The binder covers a partly greasy, partly charged stretch of helix, along with the loops beside it, on a phosphate ABC transporter substrate-binding protein from a Gammaproteobacteria bacterium.

Here is the target: MKLAHLTFWSFLVLFSGKLWAEEFLVIVHPDSSIKEADADSIKRLYLGKTSQLLGVRLTPADLPEGNSVRDAFYEKVVDKDASQLKAYWAQLIFTGGGSPPTVQNSDQTMVQWVLAKQNSIGYVSSSANTSNVKVIYRGSQ

And here is the starting design, a helical minibinder of 85 residues: MTIEEFFEELLEETREEVRERKEELMALRESGGAQKILIKLAKKNYPRFKEFAKEELGGENEEELKKVLLEFGIEMLNIADEVLQ

Structure prediction before any mutation:
């Protein structure tokens, strides 16, 4: 009985630890006509394959490399880890194919940038204060 | 000089230019101006490396040239990411 209790609790703790996922919100300006978007359309915009999301021209921004929210966003939405993403952009930048999204250094800076630029899109942690911006996608790693 | 030696020389040259401009780059991080500068610095050195690597490998080694150019491009972006973090 005591051994079974210890093994049971140890097993539950391990599974509880795996329920912690990085959650993120994709945000646009509050006056945007976009209400909701799917991962594939966001992916195409972020990879520079289009300048539009649902017919609206948007300038994308990224959180910096090494940011766990960025890793969660790219894994869920784009299906690329950090090294795959860097190789993708290394091929495009130096062959004249485009430029990666601009970098905003924090959730706070990202929200402020989206508020200041009507045709913009970014992402932040689900814990960020997004009350003044519009959330169009919610995801997790 | 080997391809590996020139690779490292251009990386160090780029790191030195970044170090010399670090205050400017940090001031421009939130506006996106730092990323534009860093990409421009990387684009300055990429054709220098490409021309050297083509001469060293010869014209028929296209797959090896693509590999070393990709590696060079990745390391240039690593320098940029260090500044932007």
């Amino acid at each position: 009985m005591k051994l079974a209790h210890l093994t049971f609790w140890s097993f539950l703790v391990l599974f509880s630890g795996k329920l912690w996922a990085e959650e993120f919100l994709v945000i646009v300006h509050p006056d945007s006509s976009i209400k909701e978007a799917d991962a594939d359309s966001i992916k195409r915009l972020y990879l520079g394959k289009t300048s539009q999301l649902l017919g609206v021209r948007l300038t994308p921004a990224d959180l910096p490399e090494g940011n766990s929210v960025r890793d969660a966003f790219y894994e869920k939405v784009v299906d690329k880890d950090a090294s795959q993403l860097k190789a993708y952009w290394a091929q495009l930048i130096f062959t004249g194919g485009g430029s990666p999204p601009t970098v905003q250094n924090s959730d706070q800076t990202m929200v402020q940038w989206v508020l200041a630029k009507q045709n913009s899109i970014g992402y932040v942690s689900s814990s960020a204060n997004t009350s003044n911006v519009k959330v169009i996608y919610r995801g997790s790693q | 000089m080997t391809i590996e030696e020139f690779f490292e020389e251009l990386l160090e040259e780029t790191r030195e230019e970044v170090r010399e401009r670090k205050e400017e780059l940090m001031a421009l991080r939130e506006s996106g101006g730092a990323q534009k500068i860093l990409i421009k610095l990387a684009k300055k050195n990429y054709p220098r490396f490409k021309e050297f690597a083509k001469e060293e490998l010869g014209g028929e080694n296209e797959e090896e040239l693509k590999k070393v150019l990709l590696e060079f491009g990745i390391e240039m972006l690593n320098i940029a990411d260090e500044v932007l973090q």

The target's helix presents Lys86, Ala87, Trp89, Ala90, Gln91, Ile93 and Phe94, while its loops supply Glu65 and the run from Ser99 to Asn105. Every substitution is made in the binder, and each mutant is compared with its parent, the best design so far. All structures and outcomes here are computed, and none has been checked by experiment.

## Ala42Met/Met76Leu

Ala42, on the binder's second helix, rests against the target's Phe94, while Met76, on the third, only grazes it. Would you expect Ala42Met/Met76Leu to hurt the interaction?

No, it is predicted to help, and this mutant becomes the parent. Met42 and Leu76 both lie against Phe94. They probably enclose its hydrophobic ring more snugly, though this comparison cannot divide the credit between them.

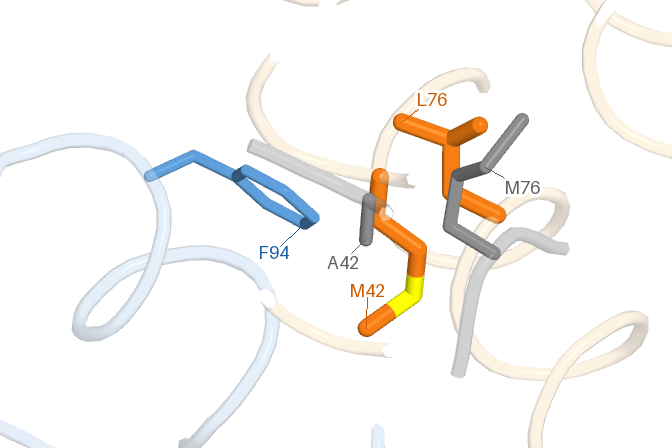
Ala42Met/Met76Leu beside the target's Phe94, with old side chains in gray, new ones in orange and target residues in blue. Here and below, any dashes link polar atoms that lie close in one sampled model; only those that persist from model to model count as bonds in the text.

## Asp81Lys

Asp81, on the third helix, forms a salt bridge with the target's Lys86 but also sits near its negatively charged Glu65. Can Asp81Lys out-bind the parent?

No, it falls far short in the prediction. The bridge is gone, and Lys81 puts a positive charge beside Lys86. Trading attraction for repulsion apparently outweighs any relief near Glu65.

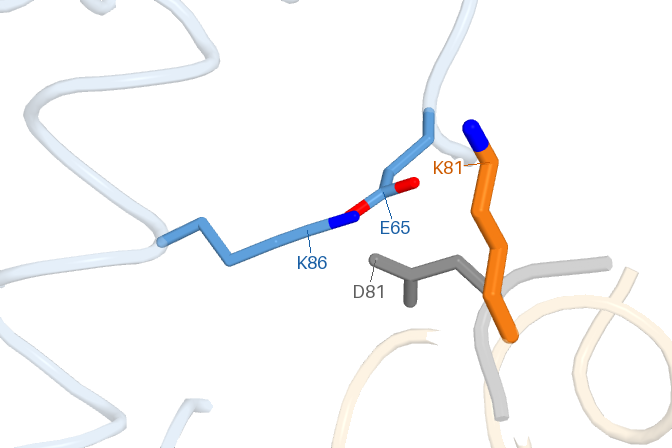
Asp81Lys with the target's Glu65 and Lys86.

## Asn45Gln

Asn45, on the second helix, makes no lasting contact with the target. Up, down or flat: where does binding go after Asn45Gln?

Up, by prediction, and Gln45 is carried forward. It has no regular partner on the target either, and elsewhere the binder's Lys43 and Leu70 lose touch with the target's Phe94 and Ala87, respectively. The contacts do not explain the gain, though glutamine's greater liking for helices may contribute.

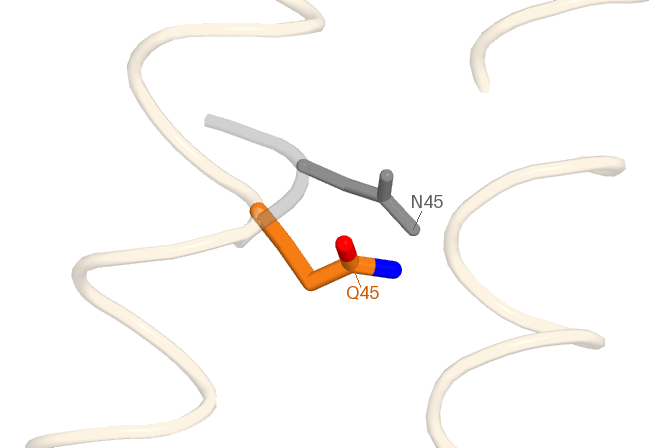
Asn45Gln, with no target residue near enough to be drawn.

## Arg29Phe/Leu70Met

Arg29, on the first helix, hydrogen-bonds to the target's Asn105, and Leu70, on the third, leans on the target's Gln91. Is Arg29Phe/Leu70Met likely to weaken the interaction?

Yes, modelled binding suffers. Phe29 lies against the target's Val103 and Asn105 without the hydrogen bond, and Met70 meets Ala87 instead of Gln91. Either exchange could be responsible.

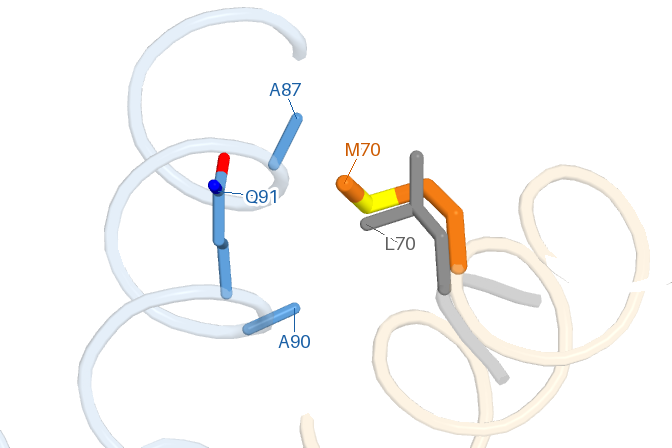
Leu70Met, from the paired substitution, with the target's Ala87, Ala90 and Gln91.

## Asp81Glu

The parent's Asp81 still pairs with the target's Lys86 and rests against its Glu65. Can Asp81Glu, with the same charge on a longer arm, beat the parent?

No, its predicted binding is weaker. Glu81 keeps the salt bridge and stays near the like charge of Glu65, but no longer nestles against that residue. The site seems to select for length as well as charge.

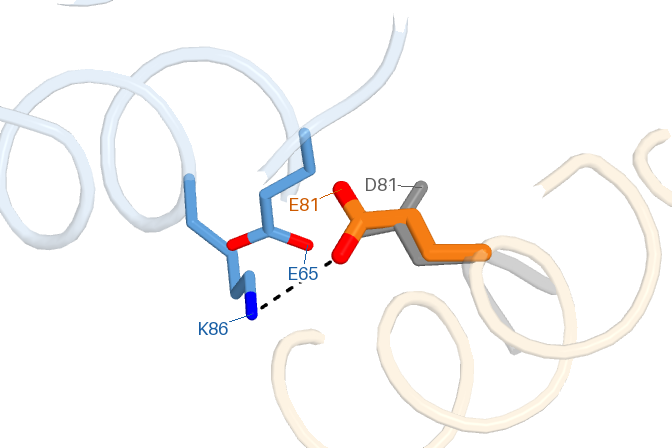
Asp81Glu near the target's Glu65 and Lys86.

## Leu77Val

Leu77, on the third helix, settles among the target's Lys86, Trp89, Ala90 and Ile93. Does binding rise, fall or hold after Leu77Val?

It is computed to fall. Val77 still reaches Lys86 and Ala90 but loses Trp89 and Ile93. Valine is also nonpolar, but it is shorter and probably leaves this hydrophobic patch underfilled.

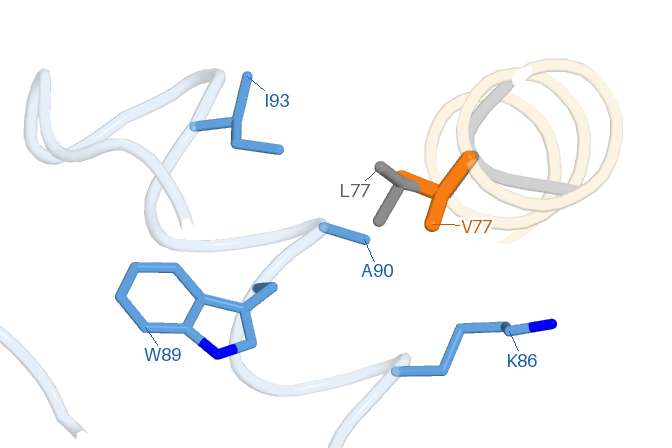
Leu77Val among the target's Lys86, Trp89, Ala90 and Ile93.

## Ile74Met

A turn earlier on the same binder helix, Ile74 touches the target's Lys86 and Ala87. Would you say Ile74Met harms the interaction?

No, predicted binding stays about the same, and the parent is retained. Met74 keeps the same partners, and the binder's Leu70 picks up a contact with Ala87. A flexible nonpolar chain seems to serve here about as well as a branched one.

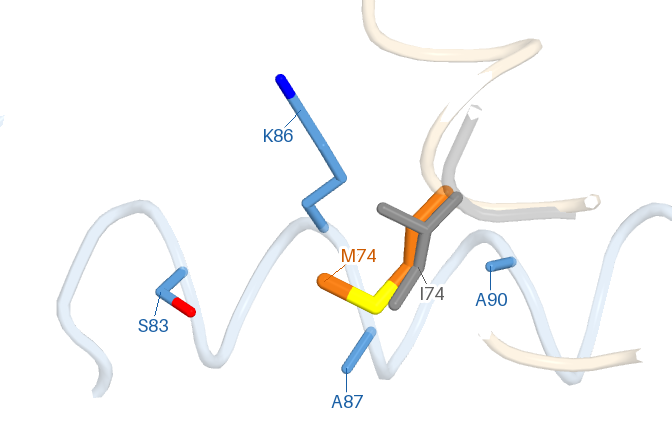
Ile74Met with the target's Ser83, Lys86, Ala87 and Ala90.

## Ile74Pro

Stay with Ile74, lying against the target's Lys86 and Ala87. Could Ile74Pro bind more tightly than the parent?

No, it is predicted to do far worse, and the binder can no longer be placed reliably on the target. Proline lacks the backbone hydrogen that a helix uses for bonding, so it probably distorts the helix that also carries Leu77 and Asp81.

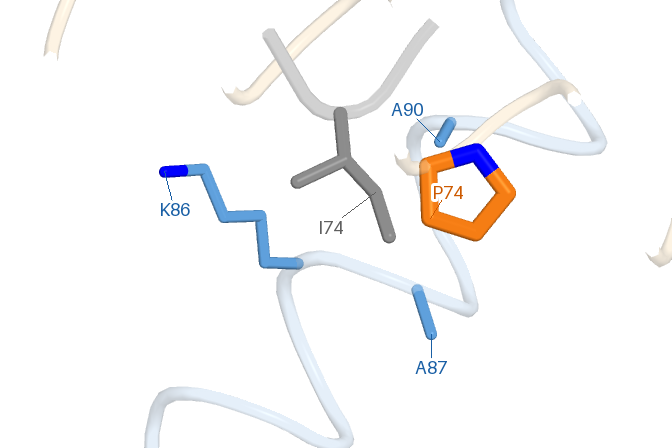
Ile74Pro with the target's Lys86, Ala87 and Ala90.

## Arg29Leu/Tyr46Leu

Arg29 makes its hydrogen bond to the target's Asn105, while Tyr46, on the second helix, presses against the target's Phe94. Up, down or flat after Arg29Leu/Tyr46Leu?

Predicted binding goes sharply down, and the complex is too uncertain to read contacts from. Leucine offers neither arginine's hydrogen-bonding tip nor tyrosine's aromatic ring, and either loss, or both, might account for the drop.

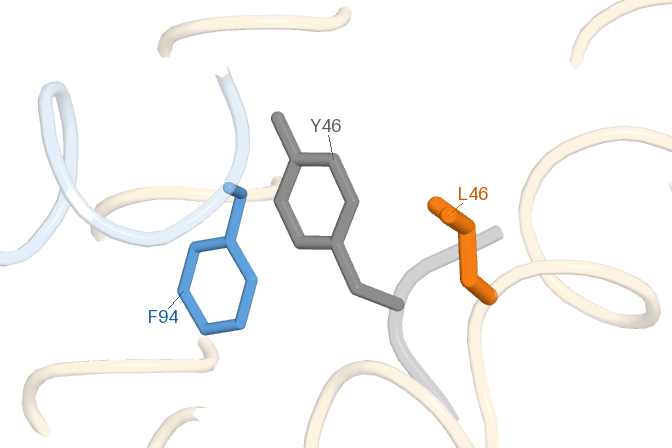
Tyr46Leu beside the target's Phe94, with the mutant laid onto the parent's pose.

## Gln35His

Gln35, on the second helix, hydrogen-bonds to the target's backbone at Pro100 and Pro101 and touches its Thr102. Do you think Gln35His hurts the interaction?

Yes, the prediction is that it does. His35 keeps the bond to Pro100 and lies against Pro100 and Thr102, but the bond to Pro101 disappears. That loss need not be the cause, since the rigid ring may simply fit this loop less well.

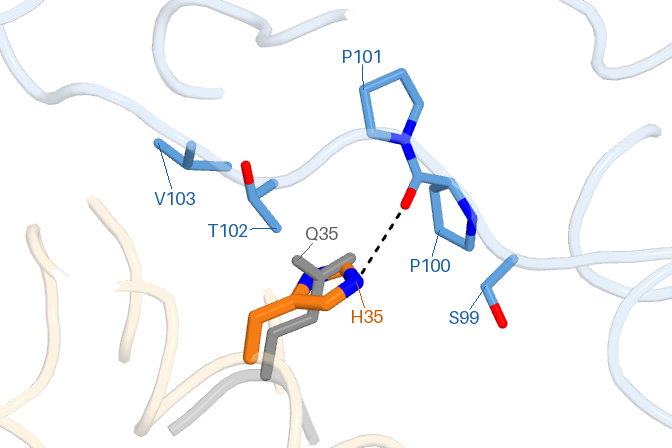
Gln35His along the target's loop from Ser99 to Val103.

## Gln35Ile/Gln85Ser

While Gln35 bonds to that loop, Gln85, at the binder's tail, only brushes the target's Pro64, Glu65 and Asn105. Can Gln35Ile/Gln85Ser outdo the parent?

No, they roughly tie in modelled binding, so the parent stays. Ile35 rests on Pro100 without the backbone bonds, and Ser85 remains marginal. Elsewhere, the binder's Glu30 now touches the target's Gln104 and hydrogen-bonds to the backbone of Asn105, and the binder's Ile39 meets the target's Ser99. These gains may offset the lost bonds, although neither substitution is tested alone.

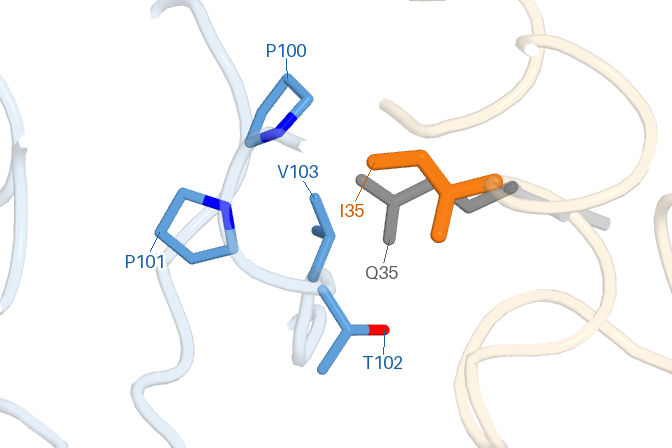
Gln35Ile, from the paired substitution, with the target's Pro100 through Val103.

## Gln35Asn

The parent's Gln35 reaches the target's backbone at Pro100 and Pro101 with its amide. Which way, if any, does binding move after Gln35Asn?

Down, in the prediction. Asn35 keeps the contact with the target's Thr102 but makes neither backbone bond. Its shorter arm probably cannot reach, and it lacks the packing against Pro100 seen with isoleucine.

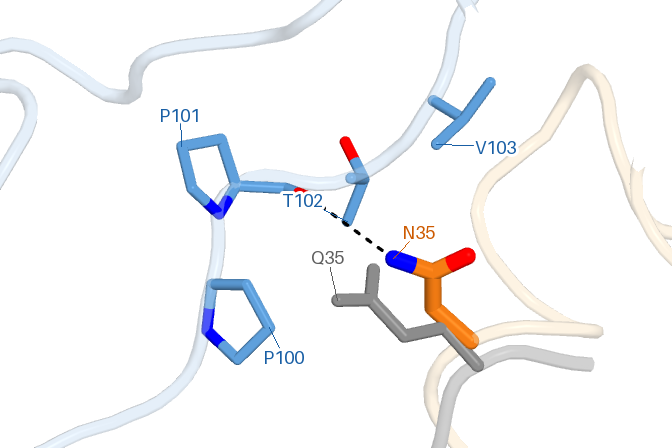
Gln35Asn with the target's Pro100, Pro101, Thr102 and Val103.

## Tyr46Arg

Return to the binder's Tyr46 and its contact with the target's Phe94. Should we expect Tyr46Arg to damage the interaction?

Yes, computed binding weakens, even though Arg46 still touches Phe94 and the binder's Ile39 gains a contact with the target's Ser99. A flexible, charged chain is probably a poorer neighbor for phenylalanine than another aromatic ring.

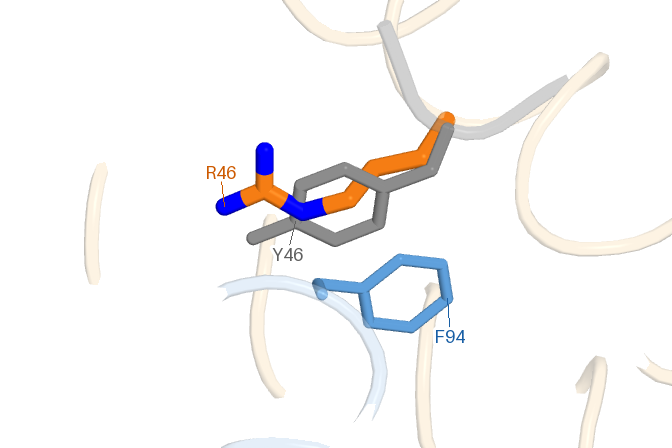
Tyr46Arg beside the target's Phe94.

## Leu70Asp

On the third helix, Leu70 sits against the target's Gln91. Can Leu70Asp out-bind the parent?

No, it is predicted to fall short. Asp70 hardly reaches Gln91, so lost packing is a plausible cause. Aspartate's poor fit to helices may add to the cost.

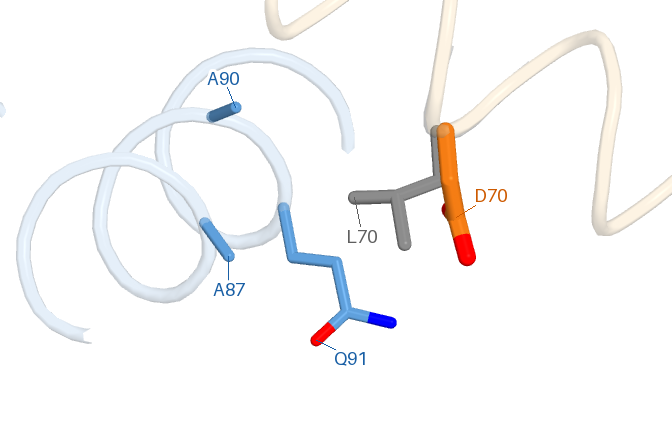
Leu70Asp near the target's Ala87, Ala90 and Gln91.

## Lys43Phe

Lys43, on the second helix, lies along the target's Ile93. Stronger, weaker or unchanged: what is binding like after Lys43Phe?

Much weaker, by prediction, and no dependable bound arrangement emerges. With no contacts to inspect, we can only suggest that a bulky ring does not fit where lysine's slender chain does, even beside a hydrophobic partner.

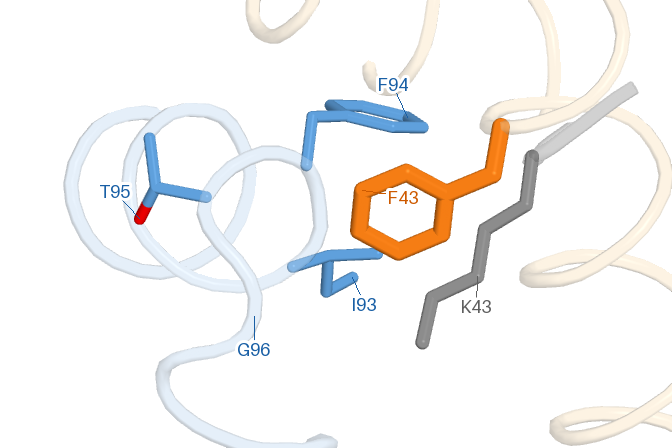
Lys43Phe laid onto the parent's pose, with the target's Ile93, Phe94, Thr95 and Gly96.

## Pro47Ala

Pro47 sits in the binder's second helix without a consistent partner on the target. Is Pro47Ala likely to hurt the interaction?

No, predicted binding improves, and this mutant becomes the parent. Ala47 makes no lasting target contact either, but other contacts shift. The binder's Lys43 regains the target's Phe94, and Gln85 settles against the target's Glu65 and hydrogen-bonds to its backbone. Meanwhile, the binder's Gln35 loses its bond to Pro101, and Asp81 its packing against Glu65. Replacing proline plausibly lets the helix take a more regular shape next to Tyr46.

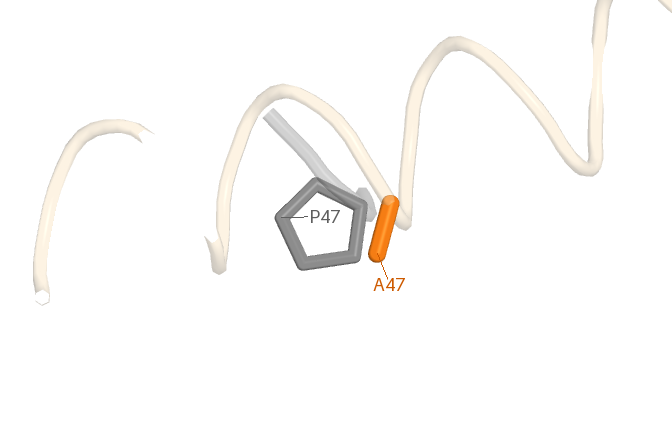
Pro47Ala, with no target residue close enough to appear.

## Leu76Met

Leu76, which arrived together with Met42, lies against the target's Phe94. Can Leu76Met, restoring the starting residue, beat the parent?

No, modelled binding drops. Met76 only skims Phe94, and hydrogen bonds vanish from the binder's Arg29 to the target's Asn105 and from its Gln85 to the target's Arg70. So leucine contributes in its own right in this parent, probably by fitting the ring more closely. What Met42 adds alone remains unknown.

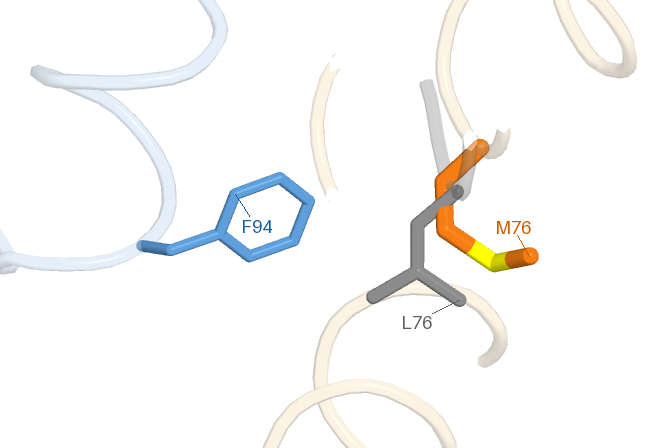
Leu76Met beside the target's Phe94.

## What the target asks of a binder

The best design overall carries Ala42Met/Asn45Gln/Pro47Ala/Met76Leu. It is predicted to bind far better than the starting design, with a confidently modelled interface.

Its sequence is: MTIEEFFEELLEETREEVRERKEELMALRESGGAQKILIKLMKKQYARFKEFAKEELGGENEEELKKVLLEFGIELLNIADEVLQ

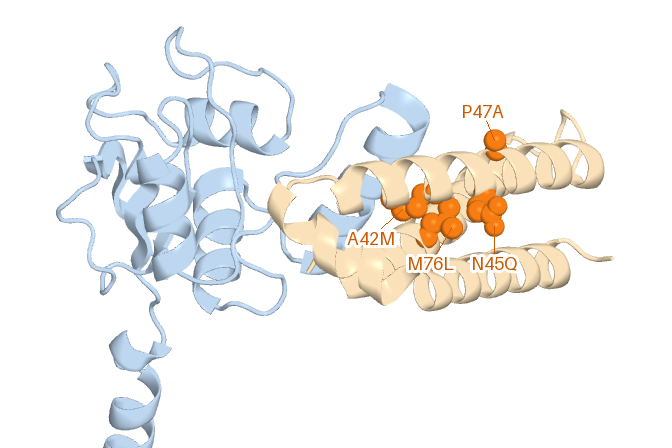
The whole final complex, with the target in pale blue, the binder in pale orange and side chains that differ from the start as orange spheres.

The predictions favor a close hydrophobic fit around the target's Phe94, supplied by the binder's Met42, the slender chain of Lys43, aromatic Tyr46 and Leu76. Along the same target helix, they favor leucine's reach at binder position 77 and a nonpolar side chain at 74, either isoleucine or methionine. Leucine is preferred to aspartate at 70, although that position is not among the final contacts. The target's Lys86 is best served by a short acid at 81, with a hydrogen bond from the binder's Asn78 alongside.

At the edges, the binder's Arg29, Gln35 and Gln85 hydrogen-bond to the target, though Ile35 paired with Ser85 does about as well in an earlier parent. Away from direct contact, the predictions favor helix-friendly glutamine at 45 and alanine at 47. They disfavor proline at 74, a positive charge at 46 or 81, a bulky ring at 43, histidine or asparagine at 35, and a shorter side chain at 77.